# Redesigning a minibinder against ribosomal protein uL6

Our target is large ribosomal subunit protein uL6, from Pseudomonadota.

Target sequence: MSRIAKYPVVVPSGVEVTITSDNIRVKGPLGELNQPLSGDVAIKHEDGKLTFAKTNDTRHAQAMSGTIRALVNNMVIGVSKGFERRLTLVGVGYRAQVQGTNLKLELGFSHDVVHPLPAGIKAECPSQTEIVIKGFDKQAVGQVAAKIRGYRPPEPYKGKGVRYADEHVVIKEVKKK

Starting binder: HHHWSEEEERIREYLLDRIYDLVIKYPDVLVDQQIHLDPHAIAKMNHEQLRVILRKYRAIVREYKRREGLPPEDEDEDQ

Predicted starting complex, target first:
């Protein structure tokens, strides 16, 4: 059973971490991210690892220690290795194409959809029906992917639309007579 | 400065405990959807708003377990 049980965050070479009383800054080859801190979580940087501890016995502090760890872990991964989200297009004539800093989508509307990519986000189209969204900010990658899917989500009869590559799409059966 | 009735506070505390149970157990799964549990924001939420959050978090955890092939645990039920 896969569980998230790792308490320290390993800081790889090439990633710089700066901790102050109200912020943790994580800088790596792909970018730089910041996470505001409150007094409920203490962070220590020792031996290439970050450890996270609650500063009081409240349920809030316990929840925040795990949440801040999860955010910082994502920041470390993002600025070092990056994140990606994959989408597929299902439908006759549905196509995706990267045009400079824009993603162009042909989704059967009367007009093409042109989605400007925010700074730090890159799109690739390995085929006309596949989109890979990449970036160092996991939340930004997820938001862009969700917006692109939202232009035409999968419909329940033929599954036509934009879907995540790992998405489970339920198709309704058409009953005879 | 909200002053909740005794019954409202009891219900709010129950719902917050259920939310905290999930966040503590699944922080990596819930991190992108969390309100960061800001005490000032929480202090302004009534029990109906907390139920919406709890329902959302339960749905996210169920989908995570489905994708990972994990068996469903005994489901917590609202009271």
């Amino acid at each position: 059973m896969s569980r998230i049980a790792k308490y320290p965050v390993v800081v790889p070479s090439g990633v710089e971490v700066t901790i102050t009383s109200d912020n943790i800054r994580v800088k790596g080859p792909l970018g730089e991210l910041n996470q505001p801190l409150s007094g409920d979580v203490a962070i220590k940087h020792e031996d290439g690892k970050l450890t996270f501890a609650k500063t009081n016995d409240t349920r809030h502090a316990q929840a925040m220690s795990g949440t801040i760890r999860a955010l910082v872990n994502n920041m470390v991964i993002g600025v070092s290795k990056g994140f990606e989200r994959r989408l597929t297009l299902v439908g006759v004539g549905y196509r995706a194409q990267v045009q400079g800093t824009n993603l162009k989508l042909e989704l059967g509307f009367s007009h093409d959809v042109v989605h400007p990519l925010p700074a730090g986000i890159k799109a690739e189209c390995p085929s006309q029906t596949e989109i890979v969204i990449k970036g160092f900010d996991k939340q930004a990658v997820g938001q862009v992917a969700a917006k692109i899917r939202g232009y035409r989500p999968p419909e329940p009869y033929k599954g036509k639309g934009v879907r995540y590559a790992d998405e489970h799409v339920v198709i309704k059966e058409v009953k005879k007579k | 400065h909200h002053h909740w009735s005794e019954e409202e506070e009891r219900i709010r505390e129950y719902l917050l405990d259920r939310i905290y149970d999930l966040v503590i157990k699944y922080p990596d799964v819930l991190v992108d959807q969390q309100i960061h549990l800001d005490p000032h924001a929480i202090a302004k939420m009534n029990h109906e708003q907390l139920r919406v959050i709890l329902r959302k978090y339960r749905a996210i955890v169920r989908e995570y377990k489905r994708r990972e092939g994990l068996p469903p645990e005994d489901e917590d039920e609202d009271q």

Every structure and binding effect we discuss is a computed estimate that only experiments could confirm.

## Round 1: Tryptophan in place of both Val31 and Asp32

With these two loop replacements, the design is expected to be a far weaker binder than the starting sequence, our first template. In that template, Val31 rests against the target's Ala70 and Leu71, and Asp32 forms a salt bridge with target Lys138. The variant cannot be placed reliably, so crowding by the large rings is only a guess.

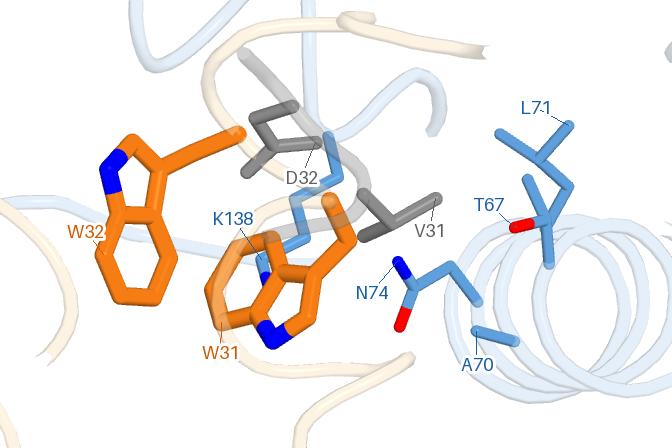
Tryptophan in place of Val31 and Asp32, overlaid on the template's pose, with old side chains gray, new ones orange and target residues, including Ala70, Leu71 and Lys138, blue. In every panel, a dashed line is a polar contact in that particular model; some don't hold up in repeat predictions, and the text doesn't count them.

## Round 2: Glutamine in place of Pro27, threonine in place of Arg66

Again we expect a far weaker binder. Gln27 keeps the loop's contact with target Gly66, but Thr66, in helix 3, loses arginine's contact with target His168. The salt bridge from binder Asp28 to target Arg69 also disappears. Proline's rigidity may support the loop, though we cannot separate the two replacements.

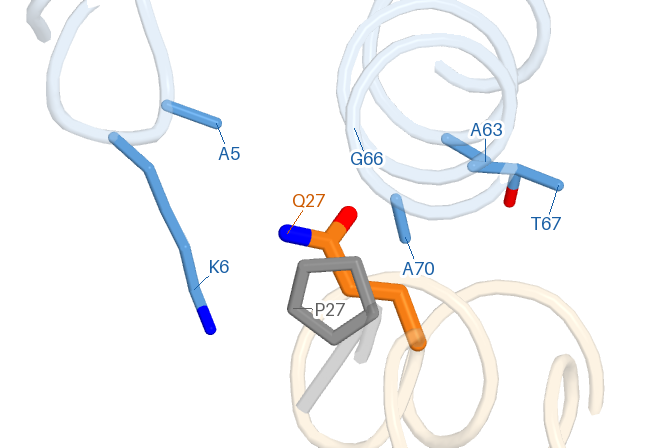
Glutamine in place of Pro27, near target Ala63, Gly66 and Ala70.

## Round 3: Histidine in place of Asp28, tyrosine in place of Val31

This pair is expected to make a much weaker binder. The template's Asp28 meets target Ile4 and Arg69, while its Val31 lies against a target helix. No reliable pose emerges, as in round 1. Both variants put an aromatic ring at position 31, hinting at limited room there.

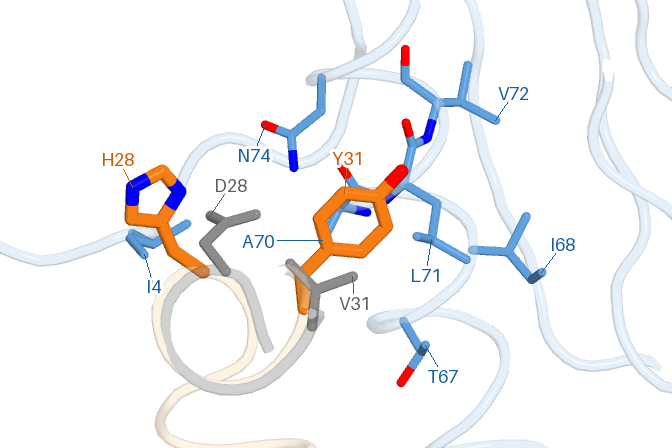
Histidine in place of Asp28 and tyrosine in place of Val31, overlaid on the template's pose near target Ile4, Ala70 and Leu71.

## Round 4: Aspartate in place of both Glu68 and Leu70

Predicted binding is about the same. These binder positions, in helix 3 and the following loop, make no lasting contact with the target before or after. We keep the template.

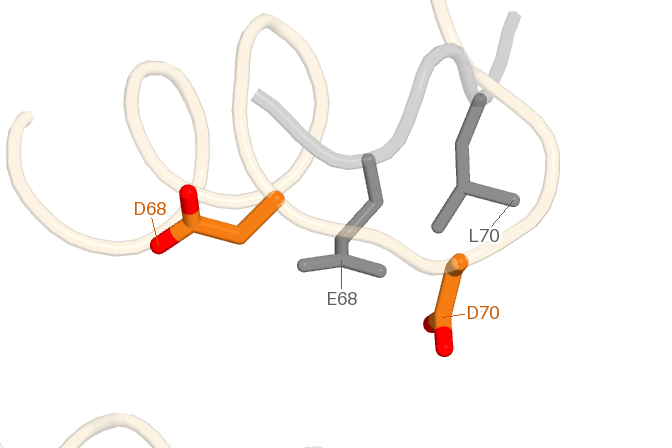
Aspartate in place of Glu68 and Leu70, with the old binder overlaid and no target residue close enough to draw.

## Round 5: Glutamate in place of both Asp28 and Asp38

Lengthening these two acids leaves the expected strength essentially unchanged. Binder position 38 still only grazes target His60. Glu28 stays against target Ile4 but loses the salt bridge to Arg69, which suggests that this bridge is dispensable here. Neither replacement is kept.

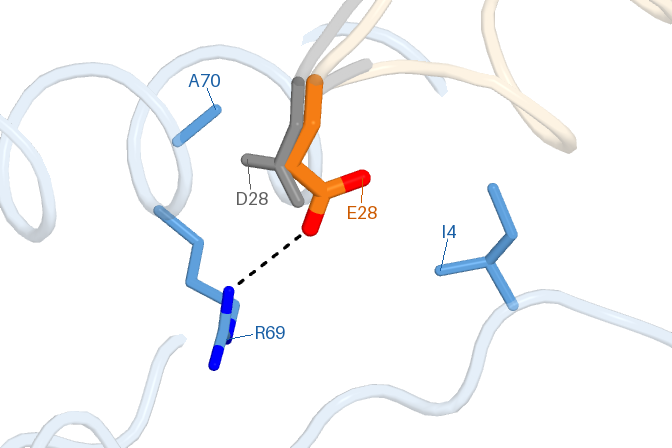
Glutamate in place of Asp28, beside target Ile4, Arg69 and Ala70.

## Round 6: Leucine in place of Asp17

This helix 1 variant is expected to be a weaker binder. Aspartate pairs with the positive charge of target Arg59, whereas leucine can only lean against that side chain. Losing the charge pair probably outweighs a new contact between binder Gln34 and target Gln139.

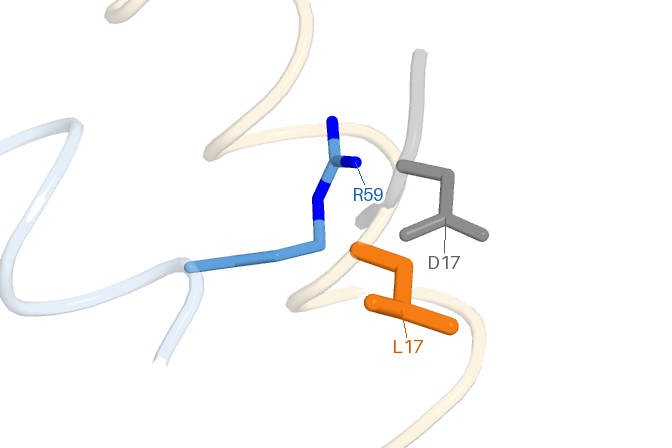
Leucine in place of Asp17, beside target Arg59.

## Round 7: Tyrosine in place of Asp28

Here the prediction is a far weaker binder. The binder moves, and position 28 leaves target Ile4 and Arg69 for Ile77, Lys81 and a hydrogen bond to the Gly82 backbone. Perhaps the ring cannot fit the original site, and the new contacts are poor compensation.

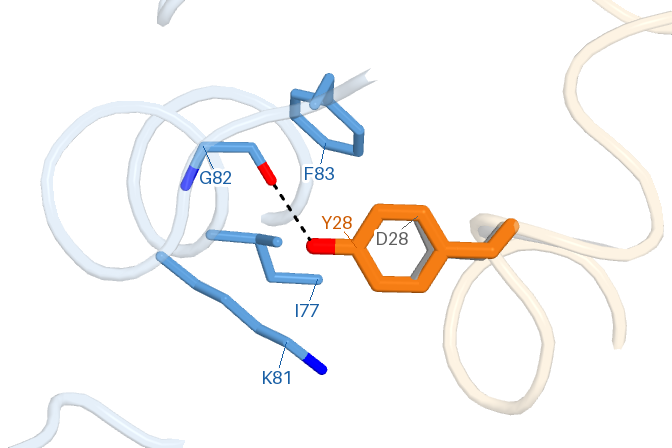
Tyrosine in place of Asp28, near target Ile77, Lys81 and Gly82, with the old binder overlaid.

## Round 8: Tyrosine in place of Pro27, tryptophan in place of Glu73

We expect a weaker binder from these loop replacements. Tyr27 keeps proline's contact with target Gly66 and adds Ala70, but the binder settles differently. Binder position 73 has no stable partner either way, so suspicion falls on the loss of proline.

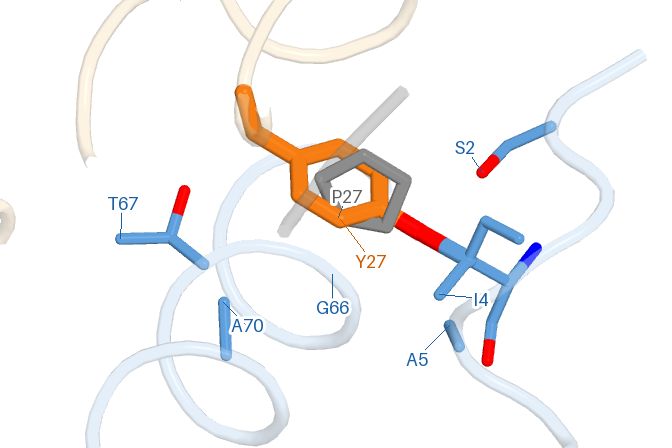
Tyrosine in place of Pro27, near target Gly66 and Ala70.

## Round 9: Methionine in place of Leu70

The design is expected to be neither stronger nor weaker. Methionine, like leucine in this binder loop, finds no steady hold on the target. A hydrogen bond appears between binder Gln34 and target Gln139 without evident benefit, and the starting design remains our template.

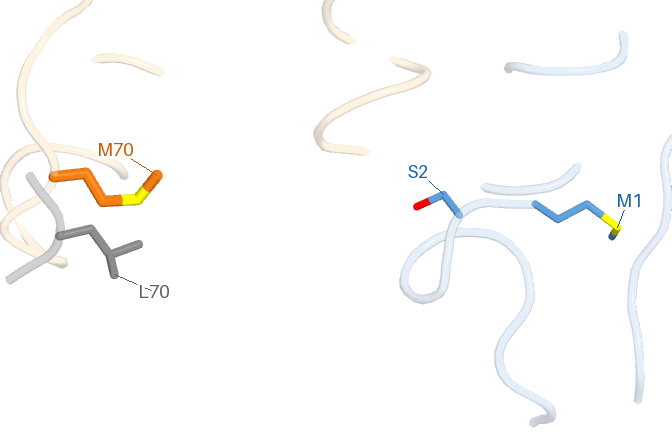
Methionine in place of Leu70, with target Met1 and Ser2.

## Round 10: Threonine in place of His36

This helix 2 replacement is expected to give a stronger binder, and it enters the template. Histidine lies against target Leu71, while the smaller threonine only brushes Thr67 and Leu71.

The gain may come from its neighbours settling closer. Binder Val31 now reaches target Thr67, Asp32 hydrogen-bonds to target Asn74, and Gln34 meets target Gln139, although Asp28 loses its bridge to target Arg69.

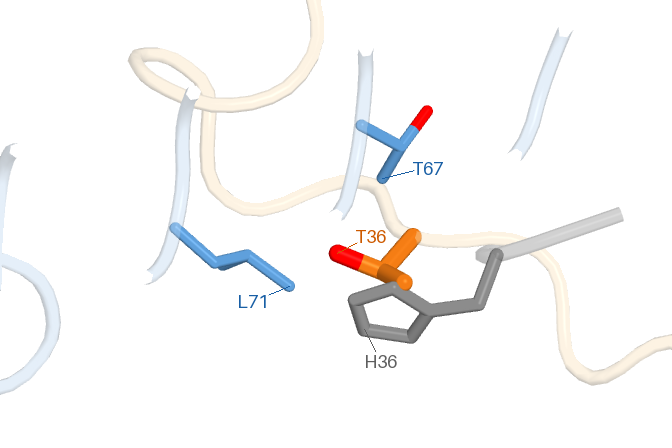
Threonine in place of His36, near target Thr67 and Leu71.

## Round 11: Histidine in place of Gln33, leucine in place of Pro39

We again expect a stronger binder, and carry both helix 2 replacements forward. Where proline touches target His60, leucine lies against Ala63 and Met64, a nonpolar surface that suits it. Binder position 33 makes no persistent contact before or after, so leucine is the likelier contributor, though it is not tested alone. The gain comes despite binder Arg18 approaching the like charge of target Arg59.

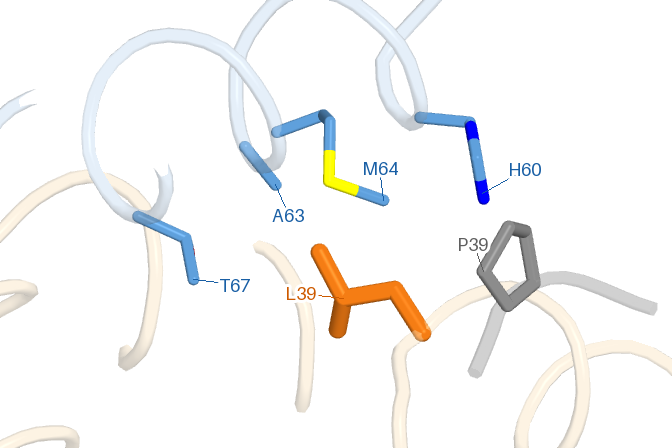
Leucine in place of Pro39, near target His60, Ala63 and Met64.

## Round 12: Glutamine in place of Asp21, leucine in place of Asp32

Removing both acids is expected to leave a far weaker binder. In helix 1, position 21 loses its salt bridge to target Arg59, and binder Asp17 loses a backbone hydrogen bond to the same residue. Leu32 touches target Lys138 but cannot reproduce aspartate's salt bridge to it, or the hydrogen bond to target Asn74. Either set of losses could matter.

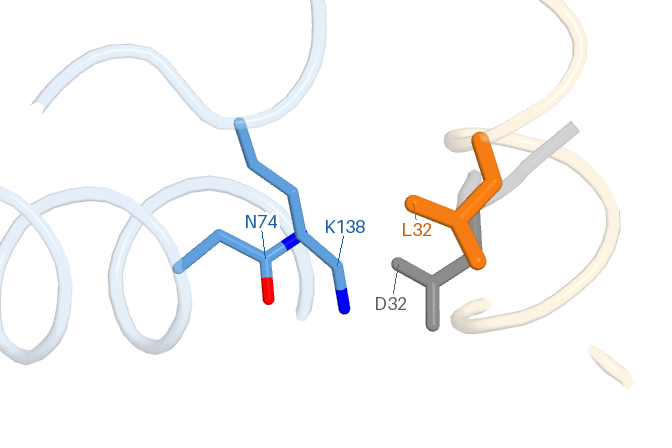
Leucine in place of Asp32, near target Asn74 and Lys138.

## Round 13: Glutamate in place of Asp28, phenylalanine in place of Thr36

This design is expected to be a stronger binder and becomes the template. Thr36 has no steady contact by now, but phenylalanine reaches a hydrophobic patch of target Pro36, Leu37, Met64 and Ile68. Binder position 28 bridges to target Arg69 with either acid, so the ring is the more plausible cause, though we cannot isolate it.

The binder also repositions. Its Asp32 leaves target Asn74 and Lys138 for Gln139, and its His33 gains a backbone hydrogen bond to that glutamine.

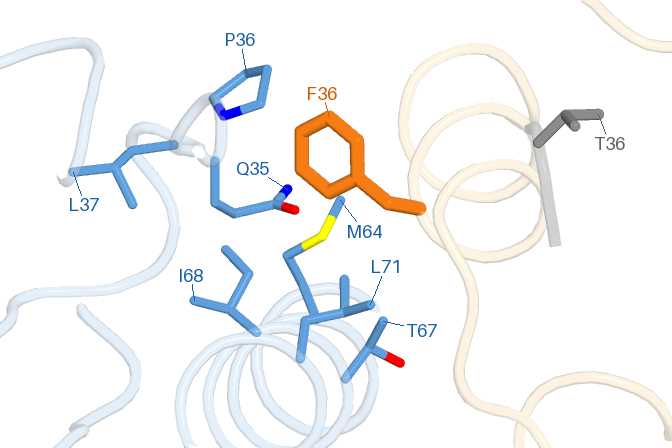
Phenylalanine in place of Thr36, among target Pro36, Leu37, Met64 and Ile68, with the old binder overlaid.

## Round 14: Serine in place of Pro27, histidine in place of Asp32

A weaker binder is expected here. Ser27 adds a backbone hydrogen bond to the existing contact with target Gly66, and His32 trades target Gln139 for a hydrogen bond to Lys138. However, the binder moves, and its Phe36 loses target Pro36 and Met64. The new polar bonds apparently do not repay that lost packing.

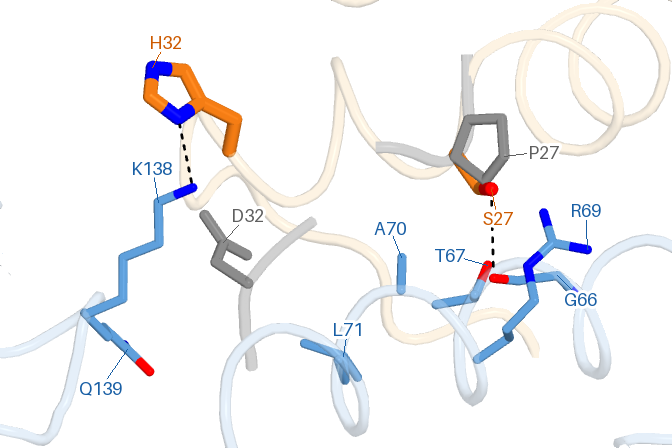
Serine in place of Pro27 and histidine in place of Asp32, with target Gly66, Lys138 and Gln139.

## Round 15: Isoleucine in place of Tyr20, phenylalanine in place of Leu39

Together these are predicted to make a weaker binder. Tyrosine in helix 1 spans target Arg59, His60 and Ala63, while isoleucine reaches only Arg59. Phe39 touches target His60 and Met64 but gives up leucine's contacts with Ala63 and Thr67. The pose changes, and poorer coverage of this target helix may explain the result.

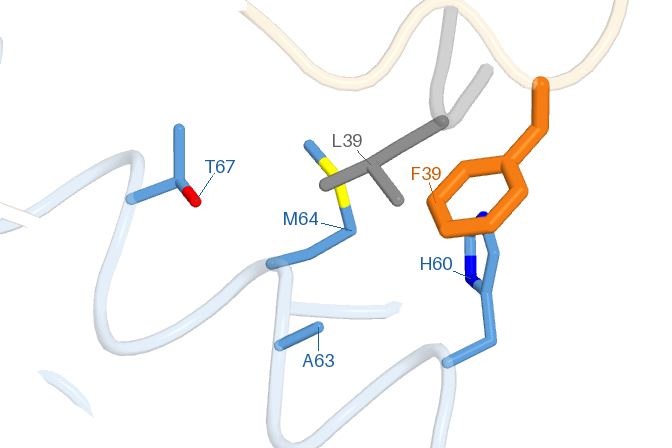
Phenylalanine in place of Leu39, near target His60, Ala63, Met64 and Thr67.

## Round 16: Glutamate in place of Ile24

With another acid in helix 1, we expect a weaker binder. Glutamate keeps isoleucine's contacts with target Gln62 and Ala63 and even adds a salt bridge to Arg59. The cost may lie farther away: as the binder shifts, its Asp32 and His33 lose target Gln139, and its Phe36 loses target Pro36.

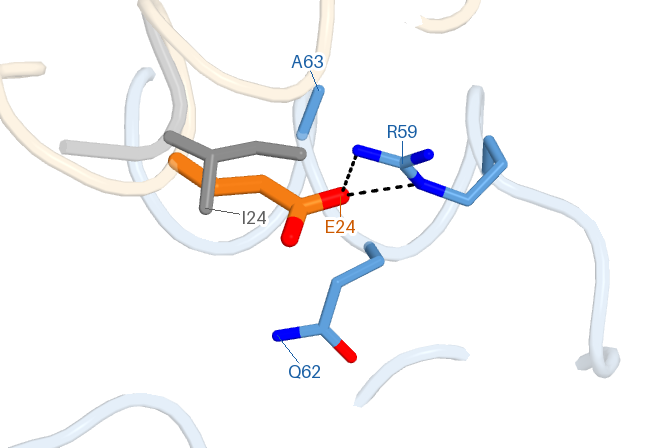
Glutamate in place of Ile24, near target Arg59, Gln62 and Ala63.

## Round 17: Leucine in place of Asp21, tryptophan in place of Glu28

The variant is expected to be a far weaker binder. The salt bridges to target Arg59 and Arg69 both vanish, leaving leucine skimming Arg59 and tryptophan skimming Ala70. The binder also shifts and loses contacts with target Gln139. Hydrophobic side chains seem poor substitutes beside these arginines.

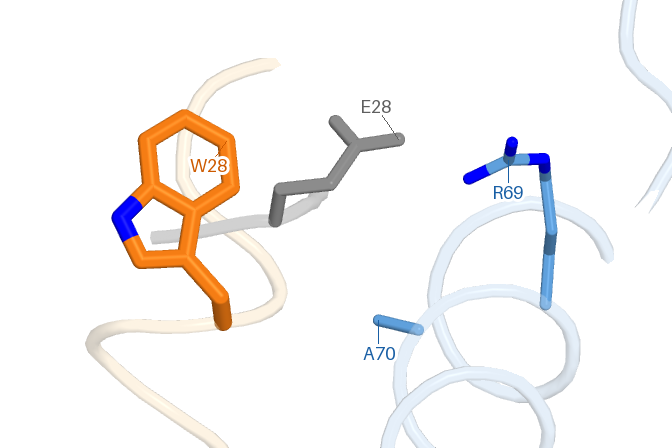
Tryptophan in place of Glu28, near target Arg69 and Ala70.

## What this target wants

The best design comes from round 13 and is expected to be a far stronger binder than the start. It carries glutamate in place of Asp28, histidine in place of Gln33, phenylalanine in place of His36 and leucine in place of Pro39.

Final binder: HHHWSEEEERIREYLLDRIYDLVIKYPEVLVDHQIFLDLHAIAKMNHEQLRVILRKYRAIVREYKRREGLPPEDEDEDQ

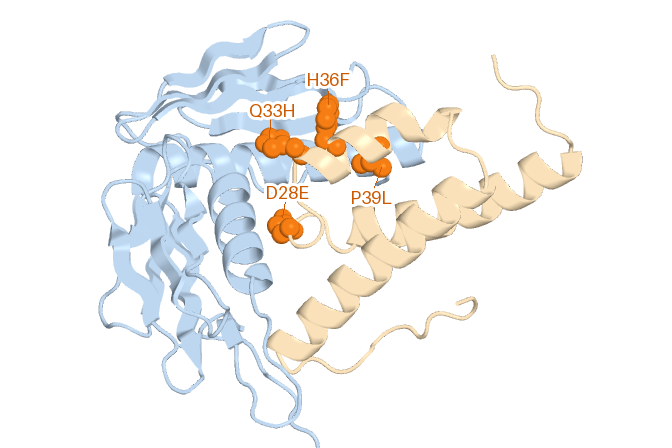
The final complex, with the target pale blue, the binder pale orange and the replaced side chains as orange spheres.

The predictions favor hydrophobic packing flanked by acids. In binder helix 2, that means phenylalanine at 36 for the patch around target Met64 and Ile68, and leucine at 39 against target Ala63, Met64 and Thr67. The binder's Tyr20, Val23, Ile24, Pro27 and Val31 cover the target from Arg59 to Leu71. At the edges, aspartates at 17 and 21 pair with target Arg59, while either acid at 28 can face target Arg69.

The predictions argue against removing those acids, putting bulky rings at 28 or 31, or replacing Pro27, though much of that evidence comes from paired replacements. Changes at binder positions 68 and 70 offer little. An extra hydrogen bond or salt bridge appears to be a poor trade when it disturbs the packing around Phe36.